Target, an exonuclease domain-containing protein: MTNKQQSYDYFVTVGFQTALLPDGRSHRKEIVEVNAVAVHSLNVDRRKAFAGCCHPELVDFTFGDTLRKFSQWLNQLNGSFILVTDNYNALALDFRNQCLRSGFDMPPFATTWLNVSEFWRRRYGNREQVTVDHLLEHFGKNRILDKGKRSSQCDAQSLAIVTAEILRIHRTFSFKANESCNEISGTSIVLNVV

Starting nanobody, numbered sequentially along the chain: QVQLVESGGGLVQPGGSLRLSCAASGFTIDDSTIAWFRQAPGKEREGVSWLYTAFGMATYVDSVKDRFTISRHNANNTVYLQMNMLKPEDTAIYYCAALENWLWARSPEKYDYWGQGTQVTVSS

The predicted pose of the binder on its target:
Amino acid sequence: MTNKQQSYDYFVTVGFQTALLPDGRSHRKEIVEVNAVAVHSLNVDRRKAFAGCCHPELVDFTFGDTLRKFSQWLNQLNGSFILVTDNYNALALDFRNQCLRSGFDMPPFATTWLNVSEFWRRRYGNREQVTVDHLLEHFGKNRILDKGKRSSQCDAQSLAIVTAEILRIHRTFSFKANESCNEISGTSIVLNVV
Amino acid sequence: QVQLVESGGGLVQPGGSLRLSCAASGFTIDDSTIAWFRQAPGKEREGVSWLYTAFGMATYVDSVKDRFTISRHNANNTVYLQMNMLKPEDTAIYYCAALENWLWARSPEKYDYWGQGTQVTVSS
Repeated sequence: MTNKQQSYDYFVTVGFQTALLPDGRSHRKEIVEVNAVAVHSLNVDRRKAFAGCCHPELVDFTFGDTLRKFSQWLNQLNGSFILVTDNYNALALDFRNQCLRSGFDMPPFATTWLNVSEFWRRRYGNREQVTVDHLLEHFGKNRILDKGKRSSQCDAQSLAIVTAEILRIHRTFSFKANESCNEISGTSIVLNVV
Repeated sequence: QVQLVESGGGLVQPGGSLRLSCAASGFTIDDSTIAWFRQAPGKEREGVSWLYTAFGMATYVDSVKDRFTISRHNANNTVYLQMNMLKPEDTAIYYCAALENWLWARSPEKYDYWGQGTQVTVSS
């Protein structure tokens, strides 16, 4: 097992809202919202948020439009970053399938990520599955809700709280990266090229 | 109408440097994707570097990271590939490719326009 640990300026938590749409006699899962929160690794109270909607039935709010805006937002962080999720399928399946269905190749920034629940479980030897709710409770924090309800935006914010608390304990801690098993060899990203 | 013209190839010793140029005409590079691909004898064409001008991001295959730099000069509508610390394994025909629109596009089949190629040979 390769241990690929790197320092990052930002840890970017992601949450995707999906909808099930008809696909012949079956259904396909479509991303209808992209949410993210960038947590600065050395100042964890410094956070930046992204929210973008995409509407499979509208021509004005395509997934491509949202992906362009998300890519621009990531570039404007002006620092190294890694995506953070607690759900392998969010990036490896849902985001990947949406990109391919929309005519894009998989963006390099989405082929690797950190799973904070997996990090915690491995670091502290828990035998039980570790969830974001367990970590929120551990840190004495509450899940972010919108009028008592979960949303992908609130979930990205809740994941950012957990990420920030882990960073406070470990300071310049590097998480182990996860890789999508369906992706091509690694590619390096350089931001703000003139 | 759209044209890409590569230049700057040649013969160089290991450890040397070359600067490739891709002059674009028929479109502007301001909101586009420009890429360098290369093809060594007996191998498939592979991506080297990608410039996503719409959001100012560049990407590199790991084998050329820290040695190659993609850049642009808007006044002459030209993209460059600065290649440093060249190795014999970098010997290939280098192609400039372009899309007029932004895309996350890595594979050659995504690209609409191609230059003629320029030979880079790294040997003693």

Every structure and effect described here is a prediction, and none rests on measurement.

With p.Trp104Phe/p.Ser107Ala, the binder is expected to bind far less tightly than the starting design, which remains the reference. Binder Trp104, in CDR3, lies against target Leu67, Ser71, Pro107, Pro108 and Phe109 and hydrogen-bonds to Ser71, while binder Ser107 hydrogen-bonds to target Asp105. The candidate cannot be placed reliably on the target. Losing the indole nitrogen, the serine hydroxyl or both could be responsible.

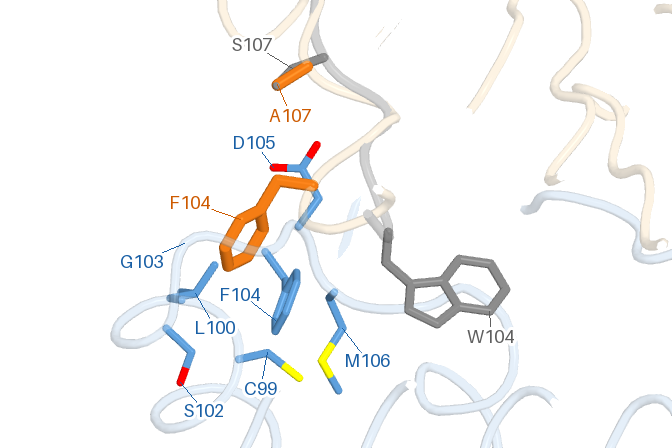
The p.Trp104Phe/p.Ser107Ala candidate is overlaid on the reference pose, with old side chains in gray, new ones in orange, and target residues including Phe104 and Asp105 in blue. The close-ups each come from a single predicted structure, whose polar contacts are dashed; the text follows the consensus of the predictions, so the two can differ.

For p.Gly56Asn/p.Leu103Phe, the predicted effect on binding is strongly favorable, and this candidate becomes the reference. In CDR2, Asn56 keeps the backbone hydrogen bonds that glycine makes to target Asn192 and Val193 and adds packing against Asn192. In CDR3, Phe103 meets target Phe104 as leucine does, now pairing two aromatic rings. Elsewhere, binder Tyr52 gains contact with target Pro108 and binder Arg106 with target Ile184, while binder Phe55 and Met57 lose contacts with target Asn75. Fuller packing plausibly explains the gain, though neither substitution can take the credit alone.

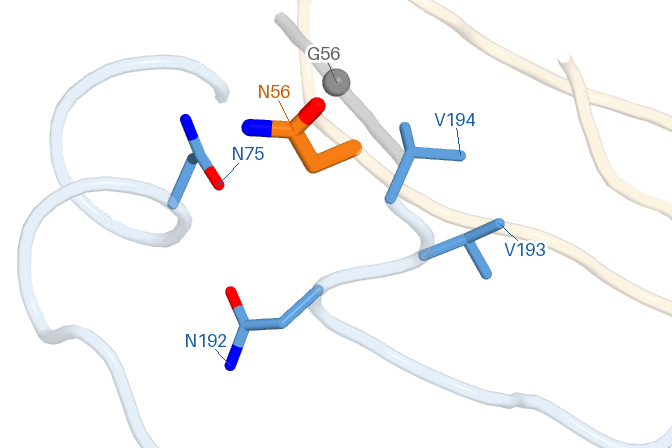
The p.Gly56Asn substitution is shown with target Asn75, Asn192, Val193 and Val194.

The affinity of p.Asn56Gly/p.Ala105Pro is estimated to be far lower than that of the reference. Glycine removes the side chain that rests against target Asn192. Binder Ala105 only grazes target Asp105, but proline restricts the backbone right beside binder Trp104, whose main chain bonds to that aspartate. No dependable complex emerges, so distortion of the loop is only a possibility.

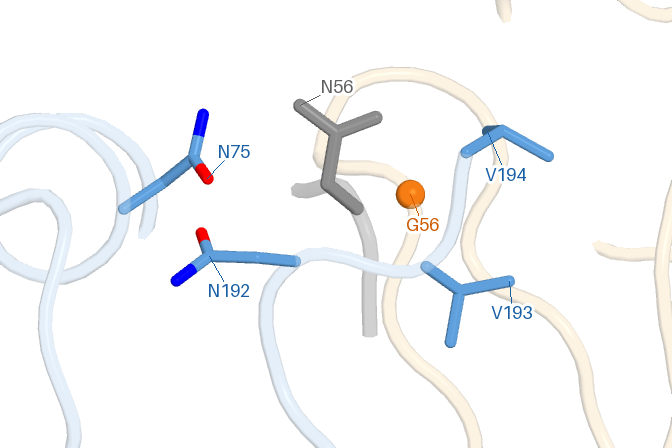
An overlay on the reference pose shows p.Asn56Gly beside target Asn75, Asn192 and Val193.

The predicted affinity of p.Tyr52Val/p.Ala54Ser sinks far below that of the reference. In the reference CDR2, Tyr52 leans on target Pro108 and Ala54 makes a backbone hydrogen bond to target Gln72. Serine could in principle keep that bond, whereas valine lacks the reach and flat face that suit tyrosine to a proline ring. That makes valine the likelier cause, although the candidate's binding geometry is unresolved.

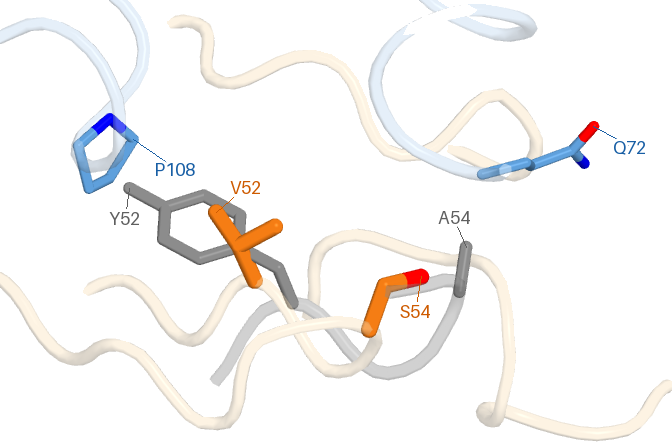
The p.Tyr52Val/p.Ala54Ser substitutions appear with target Gln72 and Pro108.

Once p.Phe55Gln/p.Trp104Ile is introduced, binding is expected to decrease sharply relative to the reference. Binder Phe55 covers Arg68, Ser71 and Gln72 on a target helix, and binder Trp104 sits between that helix and target Pro107 to Phe109. Flexible glutamine and branched isoleucine probably cannot replace two broad rings at once, and the modelling finds no convincing placement for the candidate.

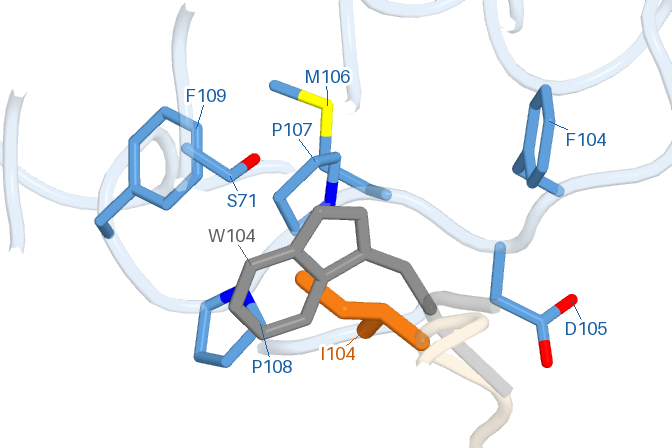
The p.Trp104Ile substitution is superimposed on the reference pose near target Ser71, Pro107, Pro108 and Phe109.

With p.Trp102Leu/p.Lys110Ala, the binder is expected to bind much less tightly than the reference. In CDR3, Trp102 spans target Gly64, Leu67, Arg68 and Phe104, while Lys110 lies along target Phe104 and forms a salt bridge with target Asp105. The new contacts are uncertain, but leucine offers less surface and alanine has no charge, so both may loosen the hold around target Phe104.

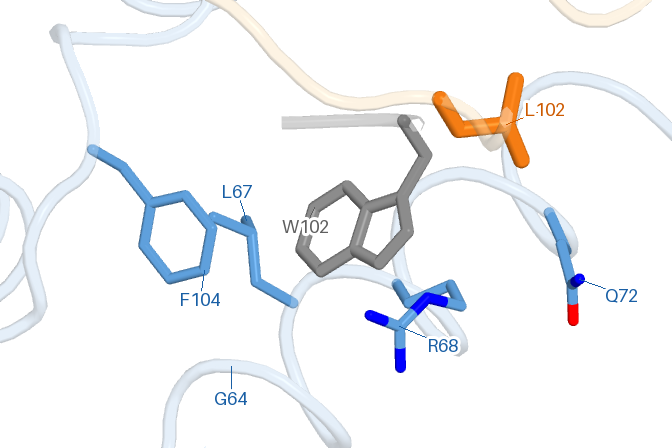
The p.Trp102Leu substitution is drawn among target Gly64, Leu67, Arg68, Gln72 and Phe104.

For p.Asn56Gly/p.Ser107Asp, the computed effect on binding is strongly unfavorable. Glycine again gives up side-chain packing with target Asn192. At binder position 107, a hydroxyl that hydrogen-bonds to target Asp105 becomes a second carboxylate. Charge repulsion is a reasonable inference, though there is no trustworthy structure of the candidate to confirm it.

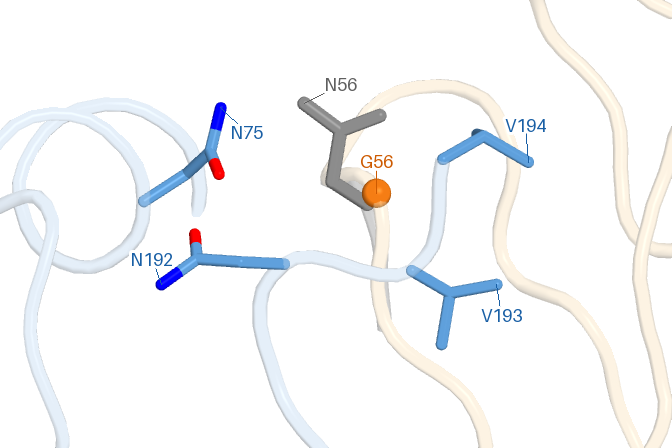
The p.Asn56Gly substitution is laid over the reference pose next to target Asn75 and Asn192 to Val194.

The affinity of p.Trp102Gly/p.Ser107Gly is estimated to be much lower than that of the reference. These substitutions strip away both the ring that bridges the target helix and target Phe104 and the hydroxyl that engages target Asp105. Two glycines may also make CDR3 more flexible and costlier to order on binding. How the candidate would sit on the target is unclear.

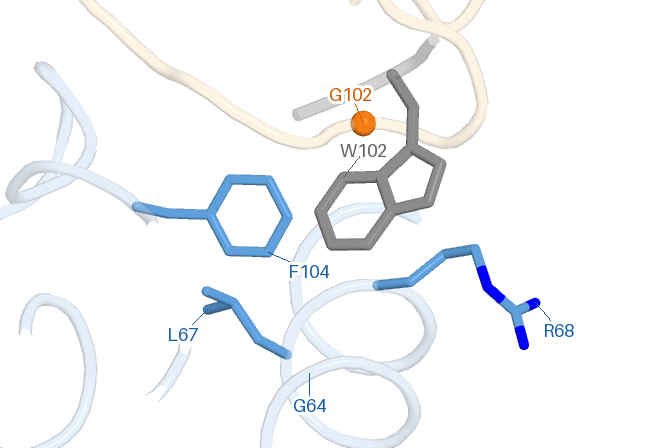
The p.Trp102Gly substitution is shown with target Gly64, Leu67, Arg68 and Phe104.

The modelled affinity of p.Tyr52Glu/p.Phe103Asn falls far below that of the reference. Binder Tyr52 and Phe103 face nonpolar partners, target Pro108 and Phe104 respectively. Glutamate and asparagine are costly to remove from water, and neither target side chain offers a hydrogen bond in return. This mismatch is a likely explanation, although no reliable bound arrangement is obtained.

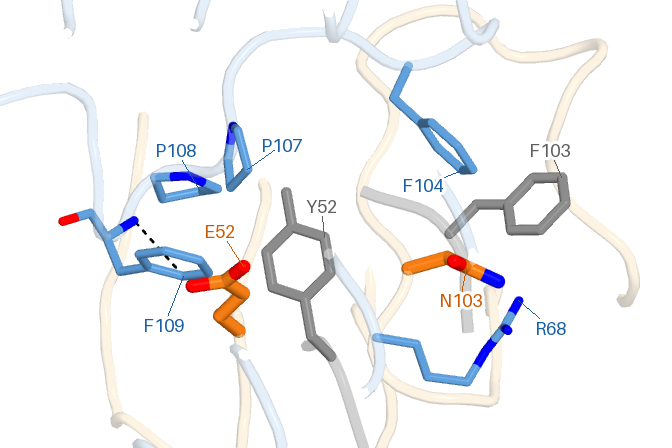
The p.Tyr52Glu/p.Phe103Asn substitutions appear with target Arg68, Phe104 and Pro107 to Phe109.

Once p.Leu51Asp/p.Phe55Tyr is introduced, binding is expected to drop steeply relative to the reference. Binder Leu51 makes a hydrophobic contact with target Val193, a poor setting for a charged aspartate. Tyrosine keeps the ring of binder Phe55 but adds a hydroxyl that must find room beside the target helix. Aspartate is the more drastic change, yet with the complex poorly defined, tyrosine cannot be cleared.

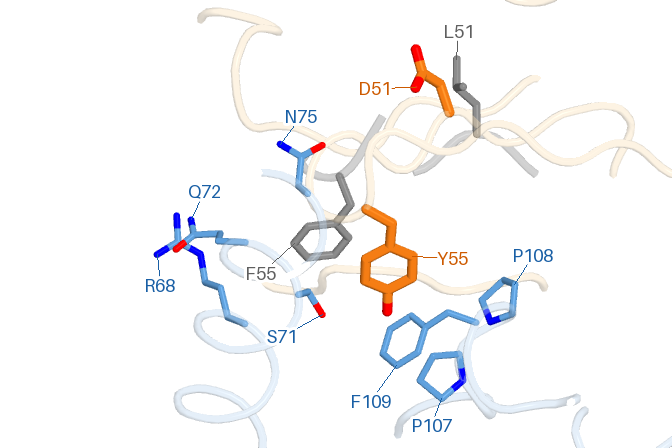
The p.Leu51Asp/p.Phe55Tyr substitutions are drawn with target residues including Arg68, Ser71, Gln72 and Pro108.

With p.Trp104Phe/p.Ala105Tyr, the binder is expected to bind far less tightly than the reference. Phenylalanine cannot make the tryptophan's hydrogen bond to target Ser71, and tyrosine puts a large ring where alanine just brushes target Asp105. Crowding against that target loop is one possibility, but the candidate has no well-defined position and the two effects are not separated.

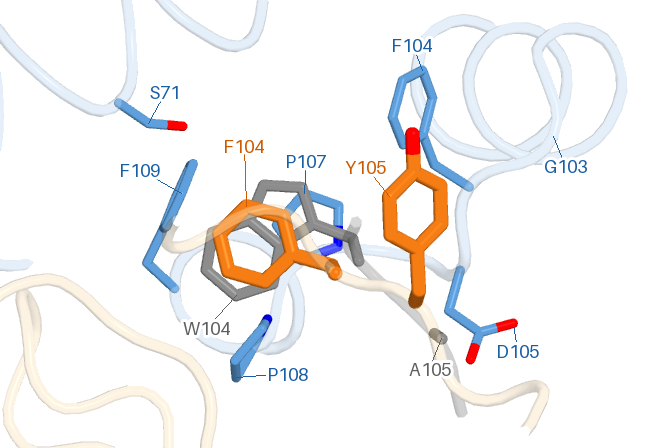
The p.Trp104Phe/p.Ala105Tyr substitutions are shown near target Ser71, Gly103 to Asp105, and Pro107 to Phe109.

For p.Met57Phe/p.Arg106Ser, the predicted effect on binding is about neutral, and the reference stays. Binder Met57 nestles against target Phe109, Ile189 and Leu191, whereas phenylalanine only skims Phe109. Binder Ser106 keeps the backbone hydrogen bond to target Asp105 and adds another bond to it, but lacks arginine's packing with target Asp105 and Ile184 and its bond to target Thr187. Binder Leu51, Tyr52 and Ala58 also lose contacts. The contacts do not readily explain why these losses cost so little.

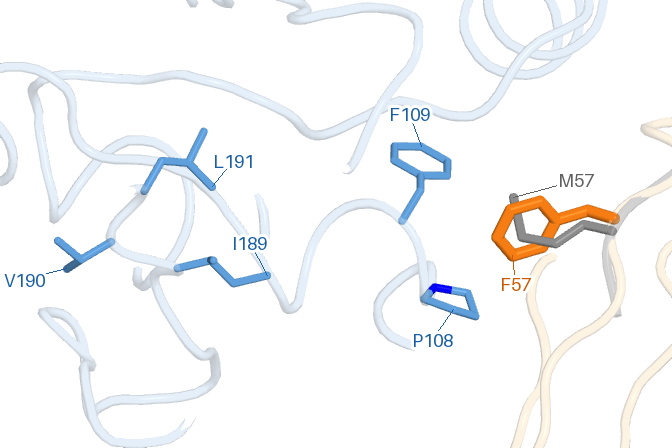
The p.Met57Phe substitution appears with target Pro108, Phe109 and Ile189 to Leu191.

The affinity of p.Asn56Gly/p.Ala105Arg is estimated to be far lower than that of the reference. Binder Gly56 retains the backbone bonds to target Asn192 and Val193 but loses the packing against Asn192, and binder Arg105 hydrogen-bonds to the backbone of target Gly103. Binder Phe55 and Met57 return to target Asn75 and binder Tyr52 leaves target Pro108, much as in the starting design. Binder Arg106 and Ser107 also lose part of their hold on target Asp105. The new contacts apparently fail to offset these losses.

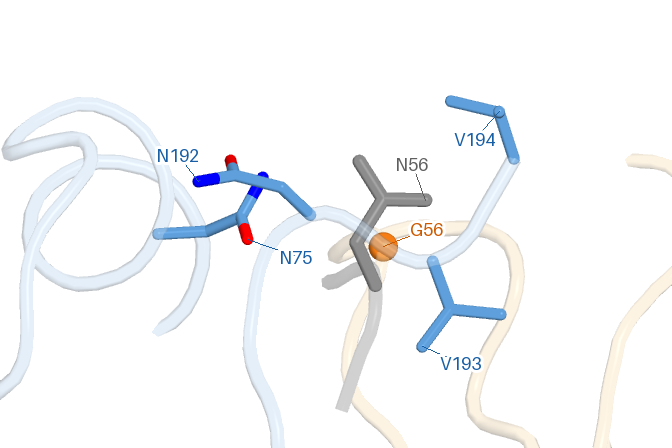
The p.Asn56Gly substitution is drawn beside target Asn75, Asn192, Val193 and Val194.

The predicted affinity of p.Trp104Phe/p.Ala105Val rises above that of the reference, and both substitutions are carried into the new reference. Binder Phe104 loses the hydrogen bond to target Ser71 but keeps the tryptophan's packing partners and its backbone bond to target Asp105. Binder Val105 makes only glancing contact with target Gly103 and Asp105. Binder Asn56 gains a hydrogen bond to target Asn75, binder Asp62 meets target Thr187, and binder Arg106 trades its bond to Thr187 for one to the backbone of target Met106. Binder Thr59 loses packing with target Pro108 and Ile189.

The same phenylalanine fares badly alongside p.Ser107Ala or p.Ala105Tyr, so its companions seem to matter. Compact, branched valine may steady the loop where tyrosine would crowd it.

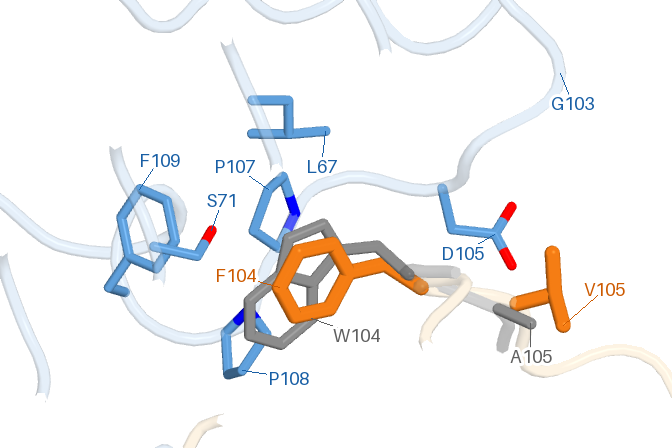
The p.Trp104Phe/p.Ala105Val substitutions are shown with target Leu67, Ser71, Gly103, Asp105 and Pro107 to Phe109.

Once p.Phe55Leu/p.Phe104Ser is introduced, binding is expected to decrease greatly relative to the new reference. Leucine keeps binder position 55 hydrophobic but offers the target helix less surface. Serine at binder position 104 is probably too small and polar for the site lined by target Leu67, Pro107, Pro108 and Phe109. The candidate's own contacts cannot be established.

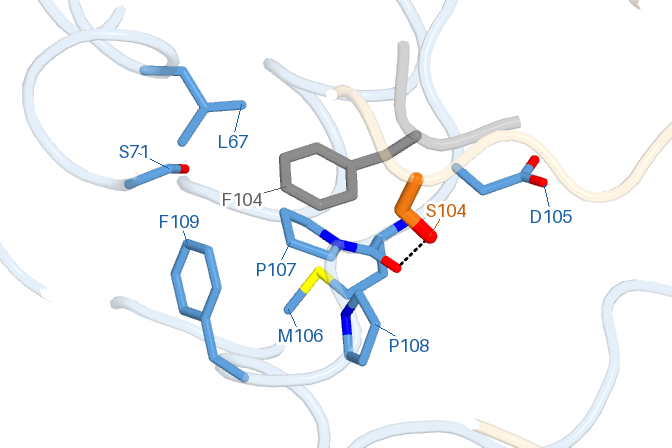
The binder's p.Phe104Ser substitution appears among target Leu67, Ser71 and Asp105 to Phe109.

With p.Asn56Gly/p.Phe104Trp, the binder is expected to bind less tightly than the reference. Tryptophan restores the hydrogen bond to target Ser71 and keeps the same packing partners. Binder Gly56, however, loses the bonds to target Asn75, Asn192 and Val193 and is left in marginal contact. Binder Met57 and Thr59 gain some packing, while framework Asp62 and Lys65 lose some. The contacts point to position 56 as the likelier cause.

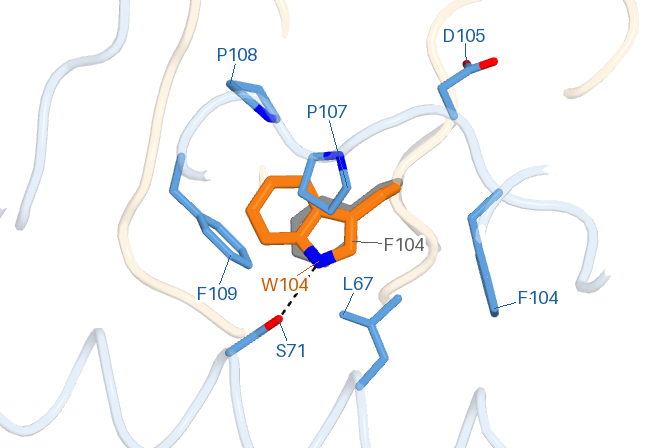
The binder's p.Phe104Trp substitution is drawn with target residues including Leu67, Ser71, Pro108 and Phe109.

For p.Phe55Thr/p.Phe104Leu, the computed effect on binding is strongly unfavorable. Threonine is probably too short to cover target Arg68, Ser71 and Gln72 as binder Phe55 does. Leucine keeps binder position 104 nonpolar but has no flat ring to lay against target Pro107, Pro108 and Phe109. The candidate's placement is uncertain, and either substitution could be responsible.

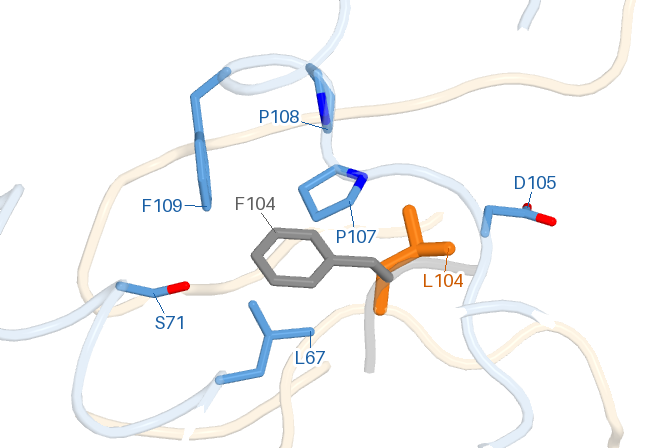
The binder's p.Phe104Leu substitution is shown with target Leu67, Ser71, Asp105 and Pro107 to Phe109.

The affinity of p.Phe55Gln/p.Thr59Ser is estimated to be lower than that of the reference. Binder Gln55 touches and hydrogen-bonds to target Ser71 but no longer covers target Arg68 and Gln72. Binder Ser59 contacts target Pro108 and Thr187 in place of threonine's bond to the backbone of target Ser188. Binder Met57 gains packing, but hydrogen bonds from binder Asn56 to target Asn75 and from binder Asp62 to target Ser188 disappear. A local polar contact seems a poor exchange for broad coverage of the helix, though the serine may contribute too.

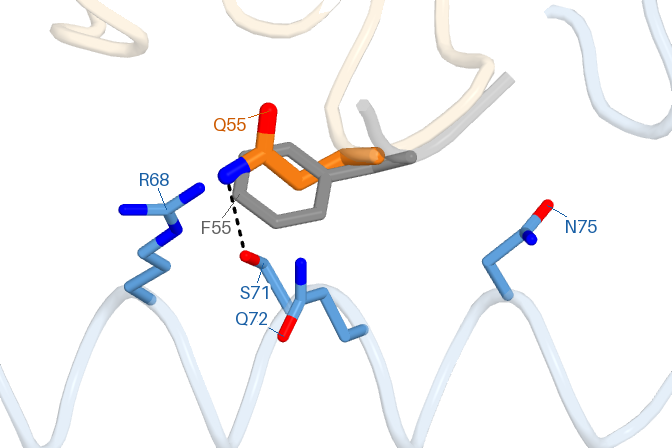
The p.Phe55Gln substitution appears with target Arg68, Ser71, Gln72 and Asn75.

The best design overall carries p.Gly56Asn/p.Leu103Phe/p.Trp104Phe/p.Ala105Val. Its interface is confidently modelled, and it is predicted to bind far more tightly than the starting nanobody.

Final sequence: QVQLVESGGGLVQPGGSLRLSCAASGFTIDDSTIAWFRQAPGKEREGVSWLYTAFNMATYVDSVKDRFTISRHNANNTVYLQMNMLKPEDTAIYYCAALENWFFVRSPEKYDYWGQGTQVTVSS

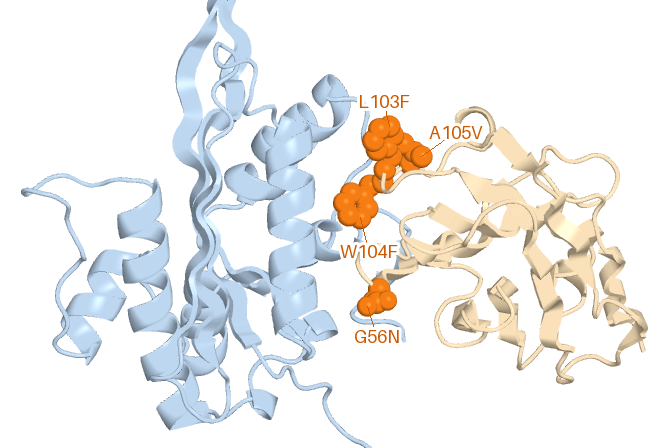
The whole final complex is shown with the target in pale blue, the binder in pale orange, and the side chains that differ from the start as orange spheres.

For this target, the predictions favor an aromatic cluster on the binder: Phe55 and Trp102 against the target helix around Arg68, Phe104 between that helix and target Pro107 to Phe109, Phe103 on target Phe104, and Tyr52 on target Pro108. Beside the cluster, binder positions 56, 58, 60 and 62 make backbone hydrogen bonds along target Gly186 to Val193, with asparagine preferred over glycine at 56. Binder position 105 appears to suit a compact side chain such as valine, and positions 106 and 107 suit hydrogen-bond donors near target Asp105. Positions 57 and 106 show some tolerance of change.

The predictions argue against replacing the binder's rings with smaller aliphatic or polar side chains, placing acids at 51, 52 or 107, or using proline, tyrosine or arginine at 105. Because every candidate pairs two substitutions, each single-position preference remains an inference.